An arginine on a helix of the target, an ABM domain-containing protein from Mesorhizobium sp., stands where a largely charged helical surface meets a loop leading into a strand. A 66-residue minibinder spans this site with two helices and a C-terminal loop. All structures and changes in binding described here are computed from modelled interfaces, and none is measured.

Target sequence: MDNDNSSGDYPMYIRIYWSKIYPGSWPAIEDRYNKLMQIPIEGLKARFVSQDVEDEESIFTITIWDKQESIVRWEASDAYREFLDQAMRPLTVGSQSVSLCKTRLYLINDLQPQTDV

Starting binder: NEIEEKAKKYQEMQHKIFQLAAKLLDAAGDDPEKKAAALEQGLEMKRAFKQLVKSDPDFEYFNIKL

Predicted complex (target, then binder):
Amino acid sequence: MDNDNSSGDYPMYIRIYWSKIYPGSWPAIEDRYNKLMQIPIEGLKARFVSQDVEDEESIFTITIWDKQESIVRWEASDAYREFLDQAMRPLTVGSQSVSLCKTRLYLINDLQPQTDV
Amino acid sequence: NEIEEKAKKYQEMQHKIFQLAAKLLDAAGDDPEKKAAALEQGLEMKRAFKQLVKSDPDFEYFNIKL
């Protein structure tokens, strides 16, 4: 809840996951994330499952959250543990990284999903 | 194999650390200062765990998310 009547809105937190994946696994990656997107996650505002333009075997998942507590509770959940262990581990290579970021500045222009006509 | 078993043990430790971080938030209740302290303590535990796993001689062979 914003106590300040500025146009600055509440802070957002961004979680950035990076990993290498096995060659040819993008269809499997997309299938698994499509299933995850059916699960409501408290505090999750946006999710981007992204392929590096210069490295087809690098995945970046960027999630935007209302507050840091929501990320902590998601990471503690059984759904997160099952997704990590069952869905993603068979497709990932080596150790992966997570960065947790507090948003200090932002700009959001109009966004239209690819399926929006 | 032994590397898979060790990585699995680290993953189980990570899950417990994540659960503890959430419990610290629960214990903090609605007080903003206590919530901030709980979040910081959770980050410290995650940082220490990351250092522990990275110091393992087999680290490059683990398929683990830090």

That arginine, target Arg89, meets binder Gln11 and Asn63. Binder Glu12, Asp26, Lys35 and Lys46 form salt bridges with target Arg81, Arg73, Glu69 and Glu75, respectively. Each step makes replacements in the binder and is compared with the best design so far.

## Step 1: position 11

Gln11→His, in the first helix, is predicted to improve binding. Like glutamine, histidine lies against target Arg89 and hydrogen-bonds to it. Elsewhere, binder His15 and Phe62 lose hydrogen bonds to target Asp85 and Ser95, so the contacts do not explain the gain. His11 is carried forward.

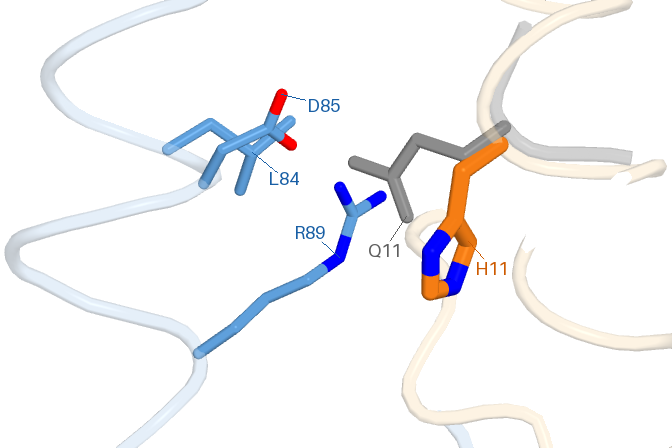
Gln11→His beside target Leu84, Asp85 and Arg89, with the old side chain gray, the new one orange and target residues blue. Here and below, any dashes link polar atoms that lie close in one sampled model; the text counts only contacts that most of the models share.

## Step 2: position 25

Leu25→Arg, also in the first helix, gives a far poorer predicted binder. Leucine rests against target Glu69 and Val72, whereas the arginine variant cannot be placed reliably on the target. A long, charged side chain probably suits the nonpolar valine badly. Leu25 stays.

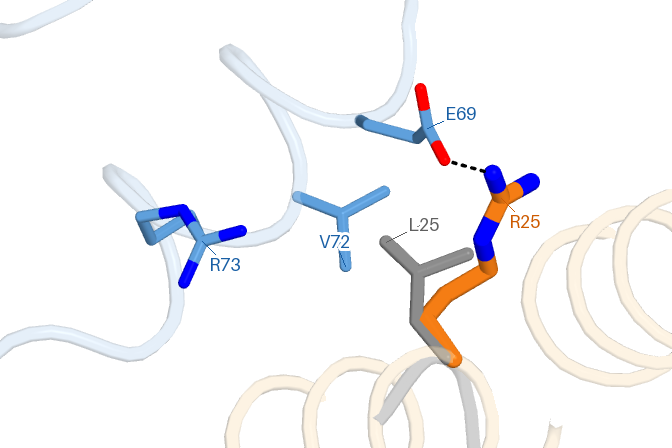
Leu25→Arg with target Glu69, Val72 and Arg73.

## Step 3: positions 12 and 39

With Glu12→Gln/Leu39→Phe, the design is expected to be a weaker binder. In the first helix, position 12 loses its charge and a marginal contact with target Arg81. In the second, phenylalanine keeps leucine's contacts with target Gln68 and Glu69 and adds Val72. Either replacement could be responsible, and neither is kept.

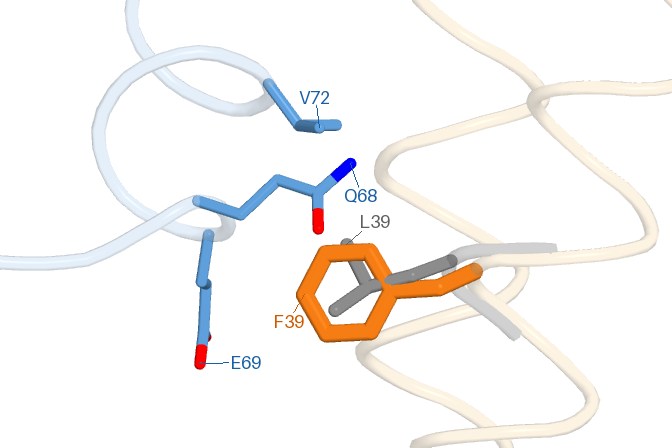
Leu39→Phe with target Gln68, Glu69 and Val72.

## Step 4: position 43

Leu43→Val leaves predicted binding about the same. This second-helix leucine only grazes target Gln68 and Leu100, and the shorter valine still brushes Gln68, so there seems little to lose. Leu43 is retained.

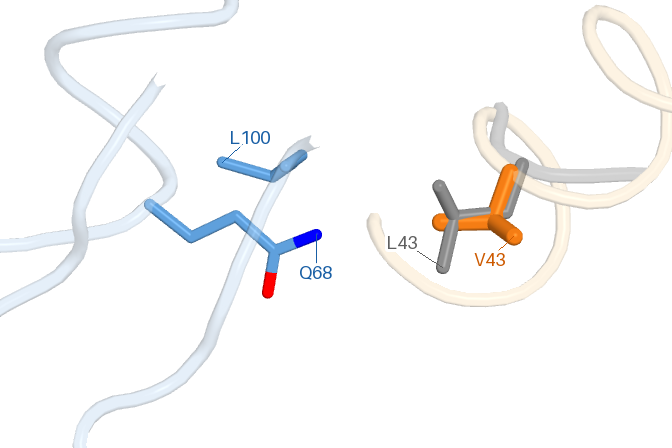
Leu43→Val near target Gln68 and Leu100.

## Step 5: positions 19 and 46

Gln19→Thr/Lys46→Gln is predicted to impair binding and is dropped. Position 19, in the first helix, skims target Ala76 either way. In the second helix, neutral glutamine gives up lysine's salt bridge to target Glu75, while binder Lys65 loses a hydrogen bond to target Tyr80. The missing charge pair is a plausible cause, though it is not tested alone.

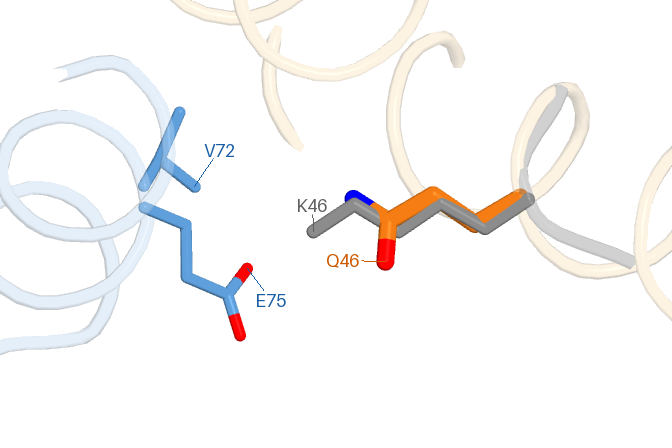
Lys46→Gln with target Val72 and Glu75.

## Step 6: positions 14 and 39

The Gln14→Asn/Leu39→Glu variant is expected to be a much weaker binder. Position 14, in the first helix, loses its faint contact with target Arg89. Glu39 still meets target Gln68 but no longer Glu69, perhaps because the two carboxylates repel. Hydrogen bonds change elsewhere too, with binder Leu66 losing its backbone link to target Gln96. Both replacements are discarded.

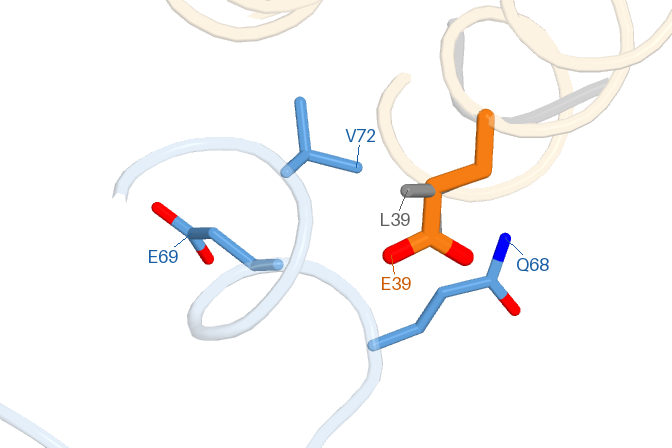
Leu39→Glu with target Gln68, Glu69 and Val72.

## Step 7: positions 59 and 66

Phe59→Leu/Leu66→Gly, in the terminal loop, makes a poorer predicted binder. Phe59's contact with target Ser95 and Leu66's backbone hydrogen bond with target Gln96 both disappear. The binder shifts, and its His11 and Asn63 lose their hydrogen bonds to target Arg89. Flexible glycine, the missing ring or both may loosen the loop. Neither replacement is kept.

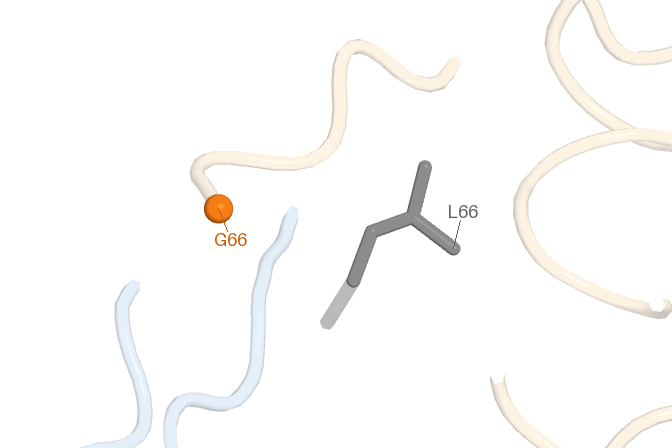
Leu66→Gly, with the old binder superimposed on the new pose and no target residue near enough to draw.

## Step 8: positions 14 and 22

Gln14→Asn/Ala22→Val, both in the first helix, is predicted to impair binding and is set aside. Asn14 again has no stable contact with target Arg89. Alanine lightly touches target Val72, Arg73 and Ala76, while valine sits more firmly against the first two. Binder Phe18 loses contact with target Tyr80, and the loop contacts rearrange. The added bulk may disturb the fit, but its effect cannot be separated from that of Asn14.

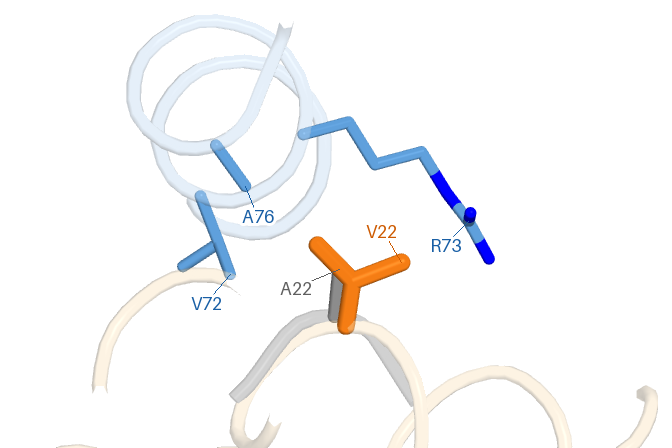
Ala22→Val with target Val72, Arg73 and Ala76.

## Step 9: position 60

With Glu60→Gln, predicted binding is essentially unchanged. The loop glutamate hardly reaches target Gly94 and Ser95, whereas glutamine makes a backbone-to-backbone hydrogen bond with Ser95. An extra bond need not help, possibly because an exposed backbone already bonds to water. Glu60 stays.

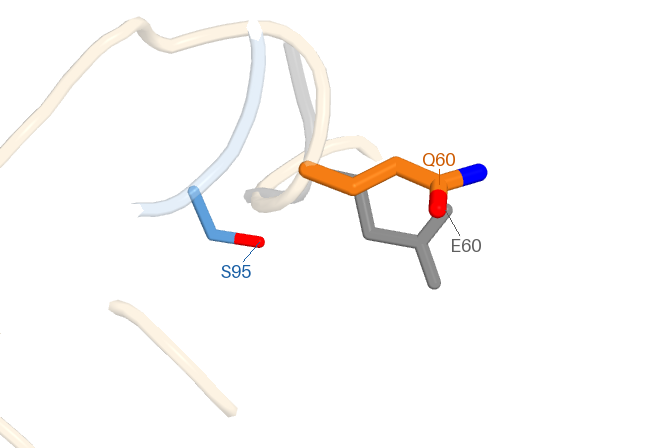
Glu60→Gln beside target Ser95.

## Step 10: position 66

Leu66→Ala yields a comparable predicted binder and is not adopted. The terminal residue keeps its backbone hydrogen bond with target Gln96, while contacts elsewhere are both gained and lost. This suggests that the backbone matters more here than leucine's bulk.

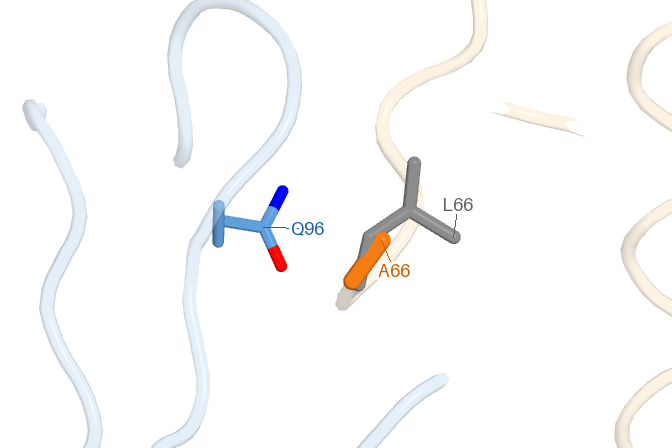
Leu66→Ala beside target Gln96.

## Step 11: positions 11 and 66

His11→Asp/Leu66→Met is expected to give a weaker binder. Aspartate trades histidine's hydrogen bond and close fit with target Arg89 for salt bridges to target Arg81 and Arg89, but also approaches the target's negative Asp85. Met66 preserves the backbone bond to target Gln96. Repulsion may outweigh the new bridges, although the pair leaves this uncertain. His11 and Leu66 remain.

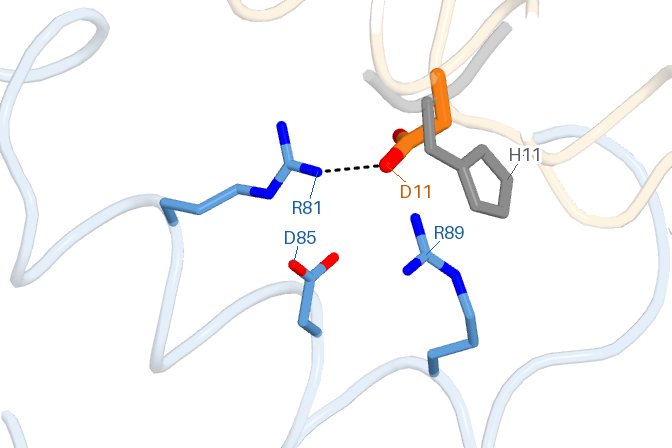
His11→Asp among target Arg81, Asp85 and Arg89.

## Step 12: position 63

Asn63→His makes little difference to predicted binding. The loop asparagine hydrogen-bonds with target Arg89, Thr92 and Gln96. Histidine keeps bonds to Thr92 and Gln96, adds one from its backbone to target Ser95, and lies against target Arg89, Val93 and Gly94. One network apparently substitutes for the other, and Asn63 is retained.

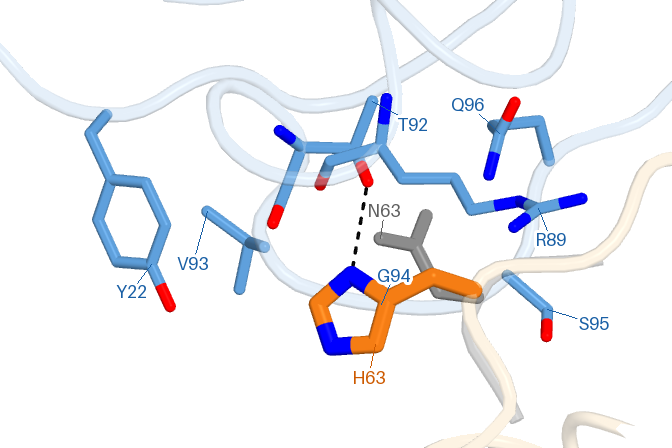
Asn63→His with target Tyr22, Arg89 and the loop from Thr92 to Gln96.

## Step 13: position 14

Gln14→Ile produces a poorer predicted binder and is dropped. The glancing contact with target Arg89 vanishes, binder His15 switches its hydrogen bond from target Arg81 to Asp85, and binder Lys65 loses its bond to target Tyr80. Since asparagine also loses the Arg89 contact, glutamine's reach may be what counts.

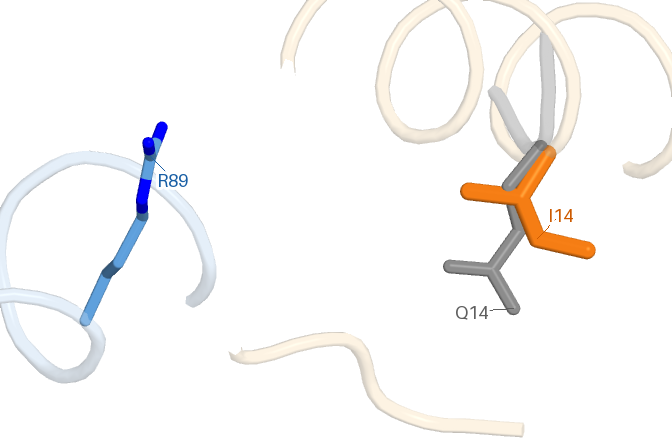
Gln14→Ile near target Arg89.

## Step 14: positions 18 and 65

The Phe18→Asn/Lys65→Pro design is expected to be a stronger binder. In the first helix, phenylalanine lies against target Glu75 and Tyr80; asparagine leaves Tyr80 but stays against Glu75 and hydrogen-bonds to its backbone. In the loop, proline keeps lysine's contacts with target Tyr17, Leu84 and Gln96, gives up those with Val98 and Tyr80, and removes a positive charge near target Arg15. Binder Asn63 settles against target Thr92, while binder Ile64 loses its backbone bond to Gln96.

Reduced repulsion, a stiffer loop and the new hydrogen bond could all contribute, but neither replacement is tested alone. Both join His11 in the best design so far.

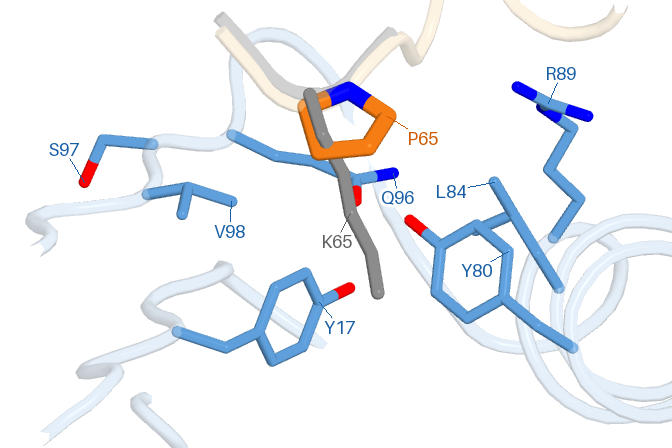
Lys65→Pro among target residues including Tyr17, Tyr80, Leu84, Gln96 and Val98.

## Step 15: positions 35 and 39

Lys35→Asn/Leu39→Phe, in the second helix, is predicted to impair binding. Asparagine loses lysine's salt bridge to target Glu69, while phenylalanine keeps target Gln68 and again adds Val72. Binder Glu12 gains a bridge to target Arg81, but binder Leu66 loses its bond to target Gln96. The lost lysine charge or the larger ring may be responsible, and neither replacement is kept.

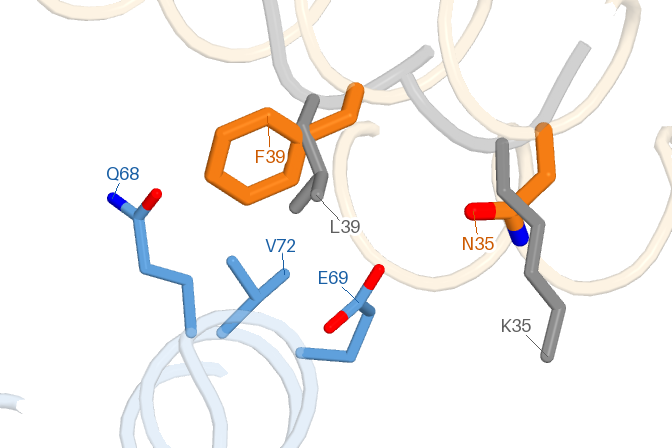
Lys35→Asn/Leu39→Phe with target Gln68, Glu69 and Val72.

## Step 16: positions 12 and 25

After Glu12→Lys/Leu25→Ile, predicted binding is about level. Position 12 loses only a slight contact with target Arg81, and isoleucine covers target Glu69 and Val72 as leucine does, with some loop contacts exchanged elsewhere. Unlike arginine, a similarly sized nonpolar residue seems acceptable at position 25. The pair is not carried forward.

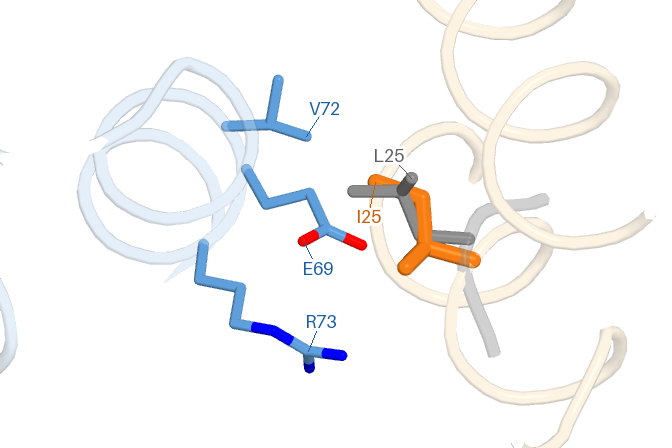
Leu25→Ile with target Glu69, Val72 and Arg73.

## The design and its interface

The best design overall carries Gln11→His/Phe18→Asn/Lys65→Pro. It is a far better predicted binder than the starting design, and its interface is modelled with confidence.

Final binder: NEIEEKAKKYHEMQHKINQLAAKLLDAAGDDPEKKAAALEQGLEMKRAFKQLVKSDPDFEYFNIPL

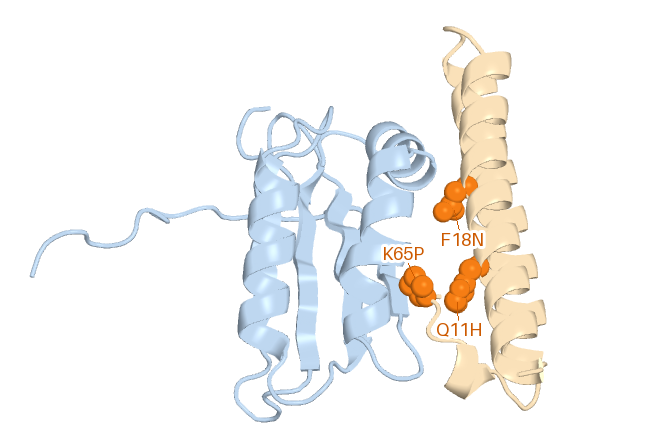
The final complex, with the target pale blue, the binder pale orange and side chains that differ from the start as orange spheres.

Along the binder's helices, the predictions favor histidine at 11 against target Arg89, with glutamine nearby at 14. They favor an aliphatic residue at 25 over target Val72, and leucine at 39 against target Gln68. Around these, binder Asp26, Lys35 and Lys46 complement the charges of target Arg73, Glu69 and Glu75, and binder His15 meets target Arg81 and Asp85, though positions 15 and 26 are never varied.

Asparagine at 18, bonding to the backbone of target Glu75, is favored together with proline at 65 against target Tyr17 and Leu84. The binder's loop also calls for a hydrogen-bonding residue at 63, asparagine or histidine, and a backbone at 66 that pairs with target Gln96, as with leucine or alanine.

The predictions argue most directly against arginine at 25 and isoleucine at 14. With less certainty, because the replacements come in pairs, they also disfavor acidic residues at 11 or 39 near the target's carboxylates, more bulk at 22 or 39, neutral residues at 35 or 46, and glycine at 66 combined with loss of the ring at 59.